The target was the HTH-type transcriptional regulator AdhR from Bifidobacteriaceae.

Target sequence: MTYTIRQVATQFHMQPSTLRYYEEQGLLTNVDRTETGQRVYEDCHLNRLRAICCFKNAGMTIDDLKKFFVYESNEPEHIDEILDLLESRRESLDEQRRALDEAAMHVQRKLHYYTDIKHAIDSGGEMPDWANYKTRAYSIDC

Starting minibinder sequence: PSLPEQIEDSLRRIIRLLADDDGDGATPEETLAEIEMDSRNFLYYVSQGHTPDEAMFIVKVYGW

Backbone model:
């Protein structure tokens, strides 16, 4: 099945110029042209774009993406490099997740504290002390 | 190539990437506005210490 640049850009929520940039950078290859010079994409290009989007969302740079696809084309020779790249990305993601969980917990402590301040203001009661909230643990599950 | 040459090359790439005719329906006015926006954002990221290649990646992939 074939697709126009507009169809692909819409499906992946990106600008056509981004698809042209990916081609210029070697991340998309073998893109055919119509007789009038317009780009024609196939299912293999969409599969590559899905992989690119997945790794982009995992924080890979364009250089990391280029390395990965070169390594993938000759996996037996580059298996250690593939593993190193993916392990480095996993460690970075684990760090980001821990930081996000900590930030979410701080927000929950602030929400609890200021909710109790509002109740105290509304009732004329005793104002809460932040010291009682700043170390509380909450579930971060969504 | 020198940093000024790399910047000039990147600005020419922005123009080329946006002006290419794939029958995607963009008007010349829309294309020019996007060129101006991407060029401005590219120059901003270079001014913040990014290399031209990094700045291009940010502008084209993450949408600045």
């Amino acid at each position: 099945m074939t697709y126009t640049i507009r169809q692909v850009a819409t499906q992946f929520h990106m600008q056509p110029s981004t698809l042209r940039y990916y081609e210029e950078q070697g991340l998309l290859t073998n893109v055919d042209r119509t007789e009038t010079g317009q780009r024609v994409y196939e299912d293999c290009h969409l599969n590559r774009l899905r992989a690119i989007c997945c790794f982009k969302n995992a924080g890979m740079t364009i250089d990391d993406l280029k390395k990965f696809f070169v390594y993938e084309s000759n996996e037996p020779e580059h298996i250690d490099e593939i593993l190193d790249l993916l392990e480095s990305r996993r460690e970075s993601l684990d760090e980001q997740r821990r930081a996000l969980d900590e930030a979410a917990m701080h927000v929950q402590r602030k929400l609890h504290y200021y909710t109790d301040i509002k109740h105290a203001i509304d009732s004329g009661g005793e104002m809460p002390d932040w010291a009682n909230y700043k170390t509380r643990a909450y579930s971060i599950d969504c | 190539p020198s940093l000024p040459e790399q910047i000039e090359d990147s600005l020419r790439r922005i123009i080329r990437l946006l002006a290419d005719d794939d029958g995607d329906g963009a008007t010349p006015e829309e294309t020019l506005a996007e060129i101006e926006m991407d060029s401005r954002n590219f120059l901003y990221y270079v001014s913040q210490g990014h290399t031209p290649d990094e700045a291009m990646f940010i502008v084209k992939v993450y949408g600045w």

All structures described here, and all gains, losses and neutral effects, were computed rather than measured.

The first trial introduced D22L+K60Y into the binder. The loop residue D22 had formed salt bridges with target R20 and R39 and packed against I5, while binder K60, in helix 3, had contacted target S17, T18 and Y21. Predicted binding went down, and the starting design remained the running best. The variant could not be placed reliably on the target. Removing a carboxylate from beside the arginines was a plausible cause, although the replacements were not separated.

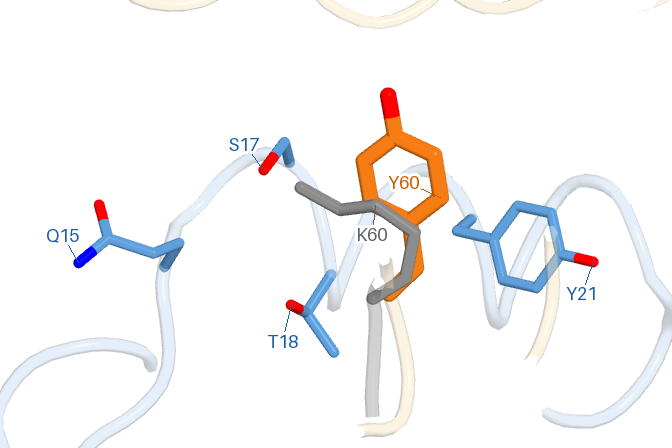
Close-up of K60Y, with the old side chain in gray, the new one in orange and target Q15, S17, T18 and Y21 in blue. Throughout, dashed lines are the polar contacts of just the one model drawn; some don't hold up in repeat predictions, and the text doesn't count them.

Trial 2 made the replacement F57D in helix 3, where the phenylalanine had rested against target I62. The mutant was expected to bind more avidly than the running best, and F57D was carried forward. The aspartate kept the I62 contact and added a hydrogen bond to target Y21, although binder R13 no longer packed against target E24. A polar partner for the tyrosine probably suited this site better than a nonpolar ring.

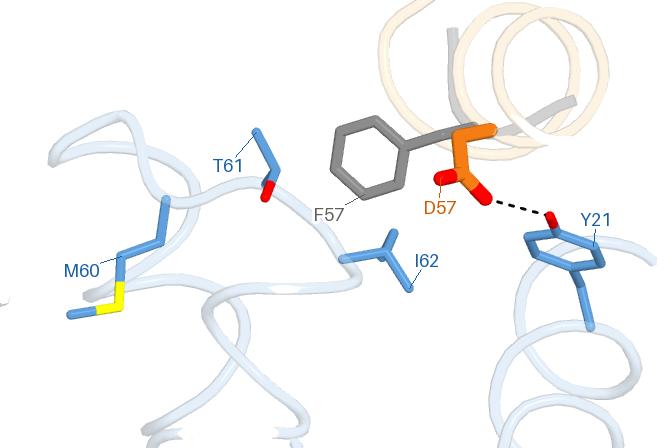
F57D beside target Y21, M60, T61 and I62.

Trial 3 tested D24S in the binder loop, where the aspartate had touched target P16 and formed a salt bridge with R20. The variant was predicted to bind less avidly than the running best. Serine retained only the P16 contact, and binder D22 lost its packing and hydrogen bond with target R39. Giving up the link to R20 with nothing in its place may have loosened the loop.

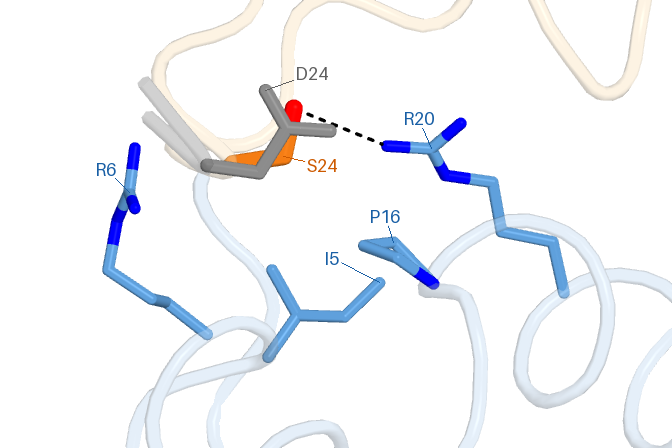
D24S with target I5, R6, P16 and R20.

Trial 4 introduced L18V in helix 1, where the leucine had packed against target S17. Computed binding went up, and this variant became the running best. V18 made a backbone hydrogen bond to target R20, and binder E34, in helix 2, gained a hydrogen bond to target S17. The shorter side chain may have allowed these polar groups to approach one another.

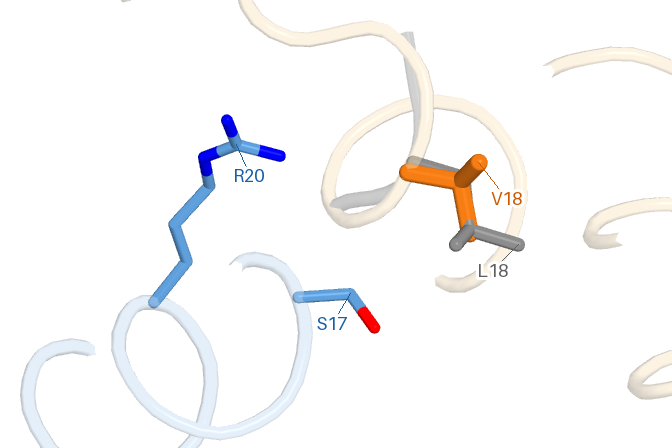
L18V near target S17 and R20.

Trial 5 made D22Q alone, replacing the aspartate that paired with target R20 and R39, touched I5 and hydrogen-bonded to the R39 backbone. The mutant was expected to bind far less avidly than the running best. Glutamine kept none of these contacts and only grazed target T36 and Q38. Polarity alone thus seemed insufficient at a site that probably called for the charge and short reach of aspartate.

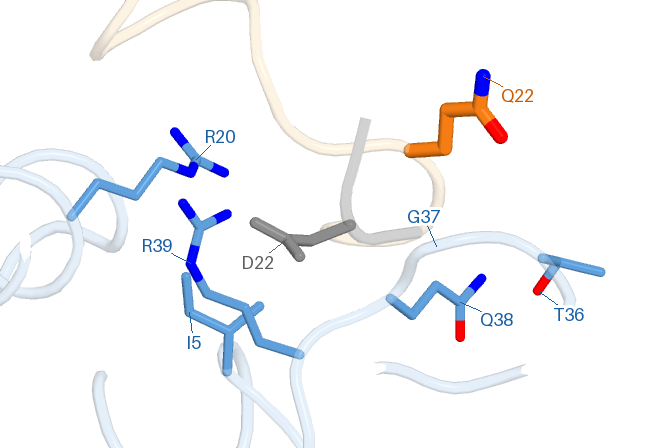
D22Q among target I5, R20, T36, G37, Q38 and R39.

Trial 6 combined L17Y+D21L. Binder L17 had lain against target R20 and Y21, with a backbone hydrogen bond to R20, whereas binder D21 had only brushed target Q38. The variant was predicted to bind far less avidly than the running best. The tyrosine kept the leucine's contacts and added target S17 and E24, but binder L21 had no stable partner, and binder D20 lost its backbone hydrogen bond to target R20. Either the bulky ring or the loss of a loop aspartate could have disturbed the fit, despite the added contacts.

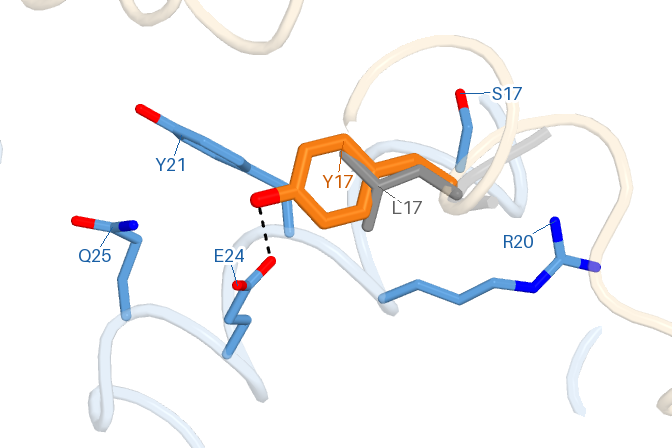
L17Y with target S17, R20, Y21, E24 and Q25.

Trial 7 tested V18Q, at the valine whose backbone bonded to target R20. Modelled binding went down. Glutamine hydrogen-bonded to target Q15 and S17 instead, while binder E34 lost its bond to S17 and binder D24 lost contact with target P16. Like the original leucine, this longer side chain lay against S17, suggesting that a compact residue left better access for other binder groups.

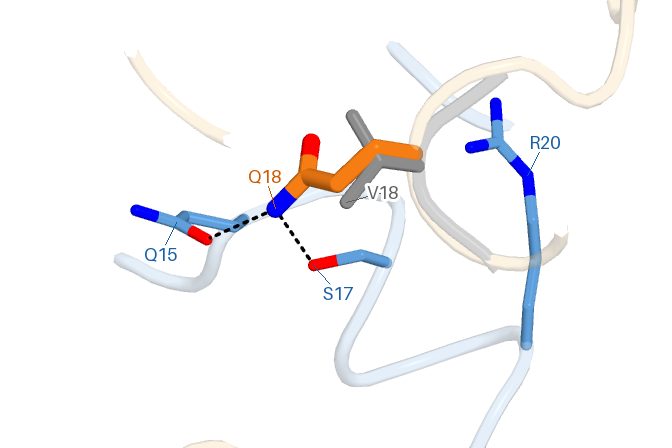
V18Q near target Q15, S17 and R20.

Trial 8 introduced D22F+G25Y into the loop. D22 had engaged target I5, R20 and R39, and G25 had made only glancing contact with target R6. The mutant was expected to bind far less avidly than the running best. No reliable bound arrangement emerged. Loss of the D22 charge was a likely contributor, as with D22Q, and replacing glycine may also have restricted the loop.

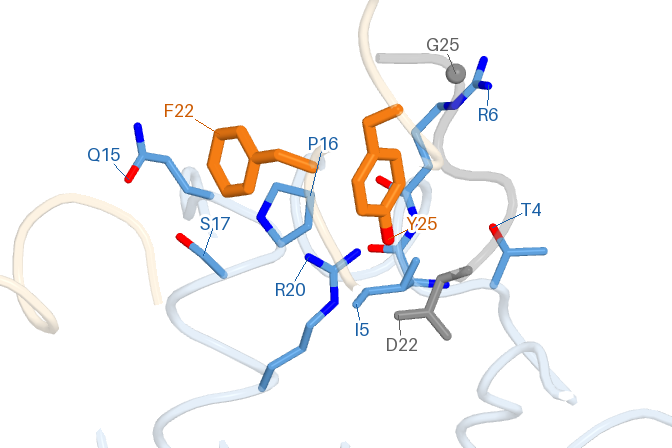
D22F+G25Y laid onto the earlier design's pose, with target residues including I5, R6, P16 and R20.

Trial 9 combined D24E+E34R. Binder D24 had contacted target P16 and R20, and binder E34 had hydrogen-bonded to target S17. The variant was predicted to bind far less avidly than the running best. Its position on the target was too uncertain for contacts to be assigned. The longer acid may have fitted poorly, or the new arginine may have been repelled by this arginine-rich surface.

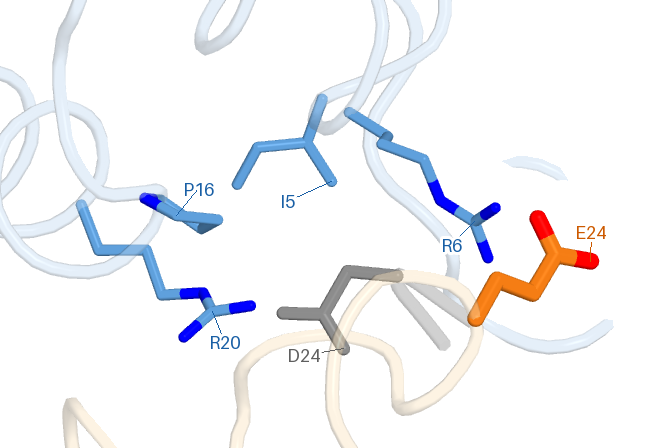
D24E laid onto the earlier design's pose, with target I5, R6, P16 and R20.

Trial 10 made D24L+V61W. D24 had supplied a salt bridge to target R20, and V61, in helix 3, had nestled among target Y21, Y22, K56 and I62. Predicted binding fell sharply. The complex could not be modelled with confidence. Leucine could not form the salt bridge, and tryptophan was plausibly too large for the valine's site, but their separate effects were unknown.

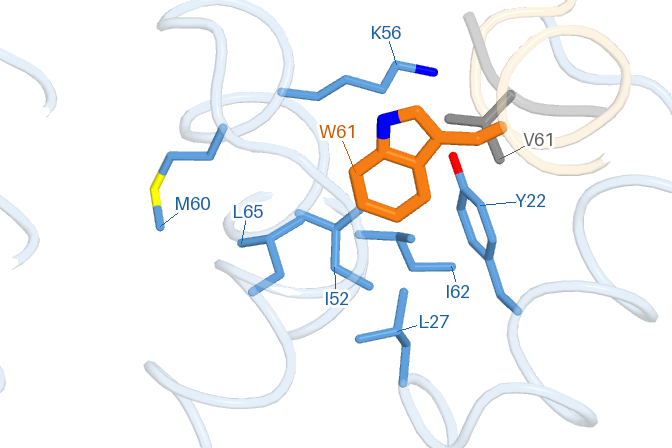
V61W among target Y22, L27, I52, K56, M60, I62 and L65.

Trial 11 introduced L17I+K60F. Binder L17 had packed against target R20 and Y21, while binder K60 had lain against target S17 and Y21 and hydrogen-bonded to S17. The mutant was expected to bind more avidly than the running best, and both replacements were carried forward. I17 now packed against target S17 and kept the backbone bond to R20. F60 preserved the lysine's packing and its backbone bond to target T18, and binder D20 gained a salt bridge with target R33. An aromatic ring may have complemented Y21 better than lysine did, although neither replacement could be credited alone.

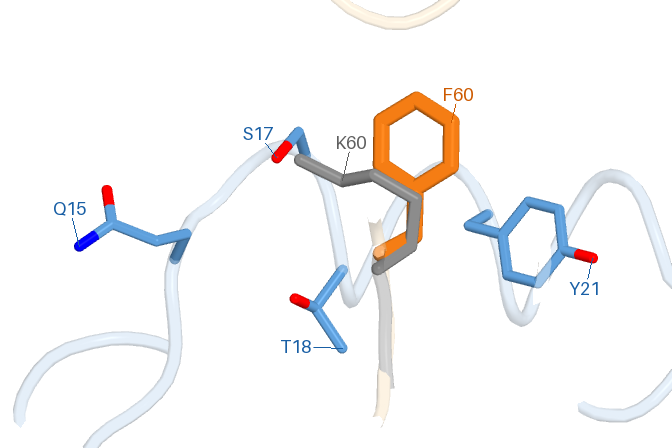
K60F beside target Q15, S17, T18 and Y21.

Trial 12 tested D20V, at a loop residue that had packed against target R20 and formed salt bridges with R33 and R39. The variant was predicted to bind about as well as the running best and was not retained. Valine kept only the packing. Binder D22 gained a hydrogen bond to the target R39 backbone, while binder D24 lost its backbone bond to target R6. The D20 salt bridges therefore appeared dispensable, perhaps because loop adjustments offset their loss.

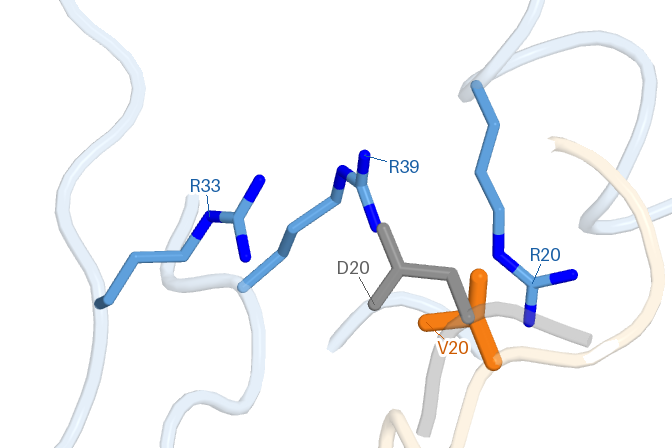
D20V with target R20, R33 and R39.

Trial 13 made A19L in helix 1, where the alanine had no persistent contact with the target. Computed binding went down. Leucine also found no partner, but its neighbors rearranged: binder I17 shifted from target S17 to E24, and binder V18 and D20 lost contacts with target R20, while the loop gained others with target Q38 and R39. The effect was probably indirect, with the added bulk shifting the end of the helix.

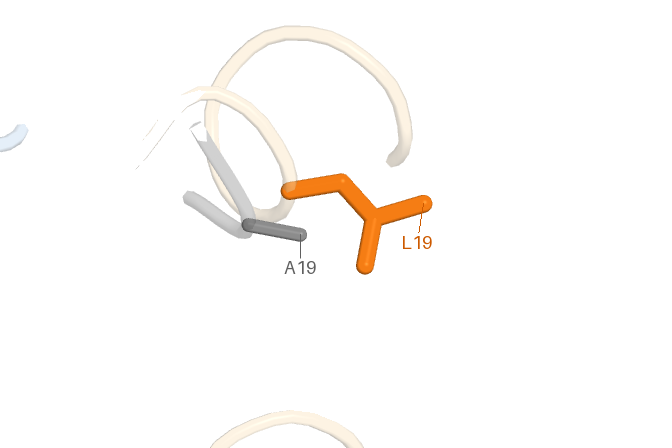
A19L, with no target residue close enough to be drawn.

Trial 14 combined D24T+V61A. Binder D24 had contacted target R6, P16 and R20, and binder V61 had packed among target Y21, Y22, K56 and I62. The mutant was expected to bind far less avidly than the running best. Threonine kept the R6 and P16 contacts but not the salt bridge to R20. Alanine made a backbone bond to K56 but no longer packed against it or Y22. Lost charge pairing and an underfilled hydrophobic site could each have contributed.

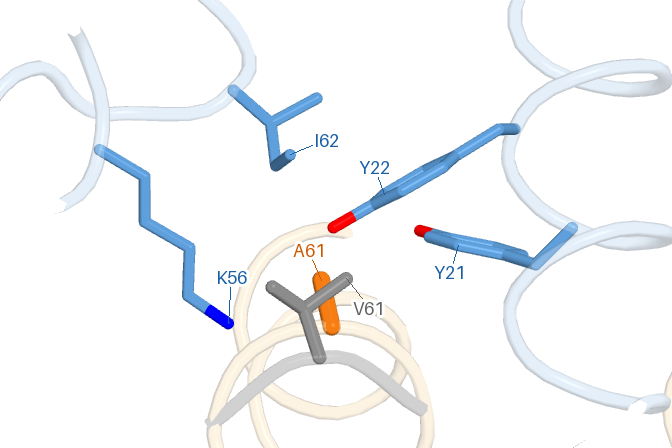
V61A among target Y21, Y22, K56 and I62.

Trial 15 tested F60I, replacing the ring that lay against target S17 and Y21. The variant was predicted to bind less avidly than the running best. Isoleucine retained contact with target T18 and Y21 but not S17. Binder D20 lost its salt bridge to target R33, and binder D24 and D57 lost backbone bonds to target R6 and Y21, respectively. The flat shape and reach of phenylalanine seemed to matter beyond its hydrophobicity.

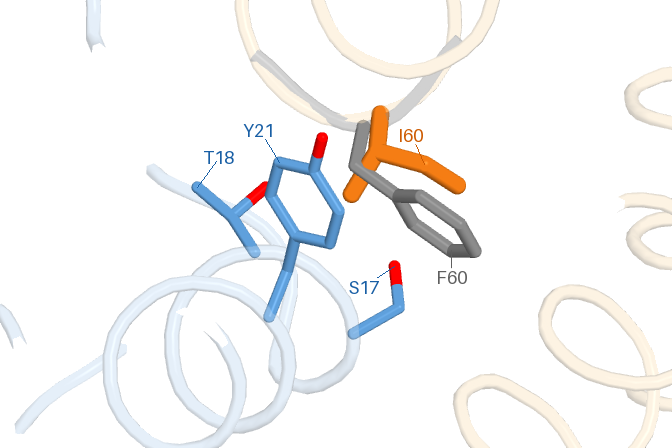
F60I beside target S17, T18 and Y21.

Trial 16 introduced D22W+Y62W. Binder D22 had touched target I5 and paired with R20 and R39, while binder Y62 had packed against target K56 and hydrogen-bonded to the M60 backbone. Modelled binding dropped steeply. W22 made no lasting contact, and W62 kept only the K56 packing. Binder D21 took up a salt bridge with target R20, apparently without making up the loss. The result agreed with the other D22 variants, although Y62W may have added to it.

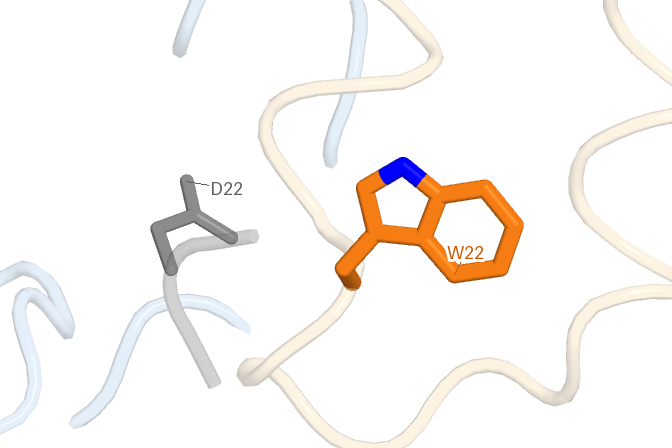
D22W, with the old binder laid onto the new pose and no target residue near enough to be drawn.

Trial 17 made D24S again, now in a binder carrying L17I, L18V and K60F as well as F57D. The aspartate had formed a backbone bond to target R6, touched P16 and paired with R20. The mutant was expected to bind much as the running best did, and it was not retained. Serine kept the P16 contact and, unlike in trial 3, hydrogen-bonded to R20. That bond may have stood in for the salt bridge, making the cost of this replacement depend on the surrounding sequence.

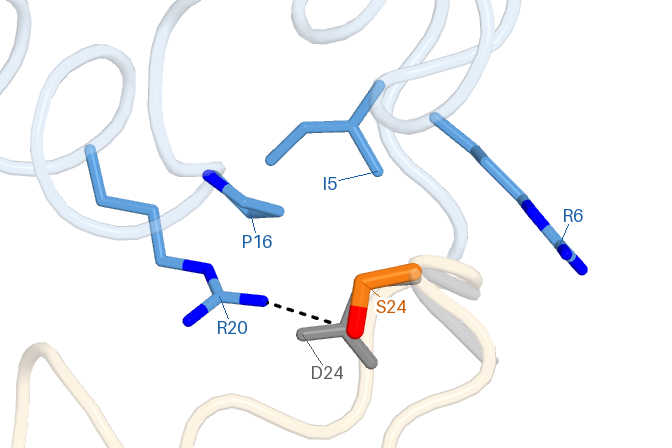
D24S near target I5, R6, P16 and R20.

Trial 18 tested D20Y, replacing the aspartate that touched target R20 and paired with R33 and R39. The variant was predicted to bind less avidly than the running best. Tyrosine packed against R20 and R33 and hydrogen-bonded to R33, and binder I17 gained contact with target E24. Because valine had removed the same charge without evident cost, the bulk of the ring was the likelier cause, though the contacts did not establish this.

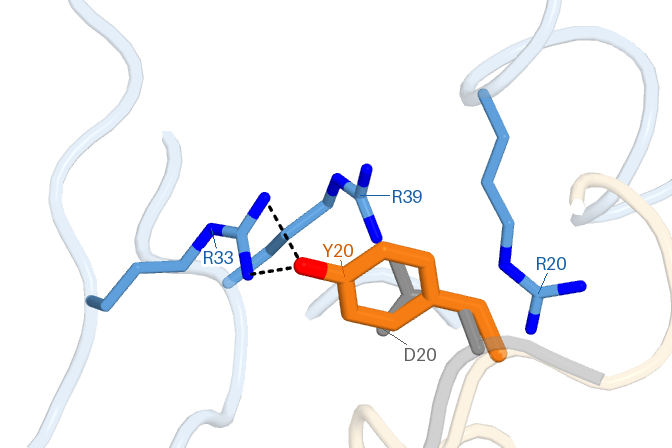
D20Y with target R20, R33 and R39.

The best design overall was that of trial 11, which carried L17I+L18V+F57D+K60F. It was predicted to bind far better than the starting design, and its interface was modelled with confidence.

Final sequence: PSLPEQIEDSLRRIIRIVADDDGDGATPEETLAEIEMDSRNFLYYVSQGHTPDEAMDIVFVYGW

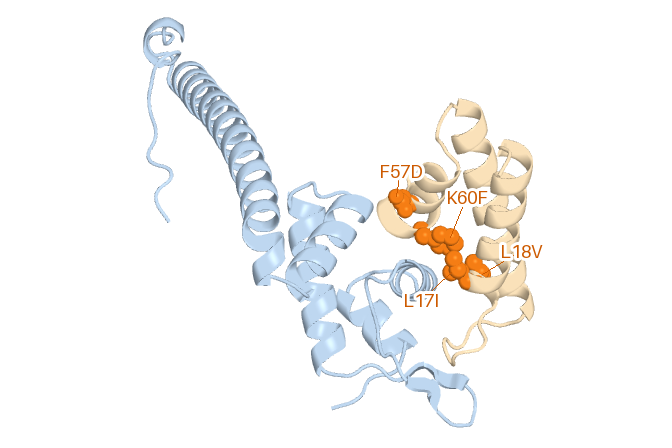
The whole final complex, with the target in pale blue, the binder in pale orange and the side chains that differ from the start as orange spheres.

Taken together, the predictions favored an acidic binder loop facing the target's arginines. Aspartate at binder position 22, paired with target R20 and R39, was the clearest preference, since every variant lacking it fared worse. Position 24 favored a short side chain able to bond to target R20, with serine matching aspartate in only one background. Position 20 accepted aspartate or valine. In helix 1, the preferred residues were compact: valine at 18 and alanine at 19, alongside isoleucine at 17, which was tested only together with K60F.

Against the target surface around Y21, Y22, K56 and I62, the predictions favored a hydrogen-bonding aspartate at binder position 57 and phenylalanine at 60. Binder V61 and Y62 completed this patch, and binder E34 bonded to target S17, although these were changed only alongside loop replacements. The changes to avoid, according to the predictions, were removing the charge at 22, lengthening the side chain at 18 or 19, placing a bulky ring at 20 and exchanging the ring at 60 for a branched aliphatic side chain.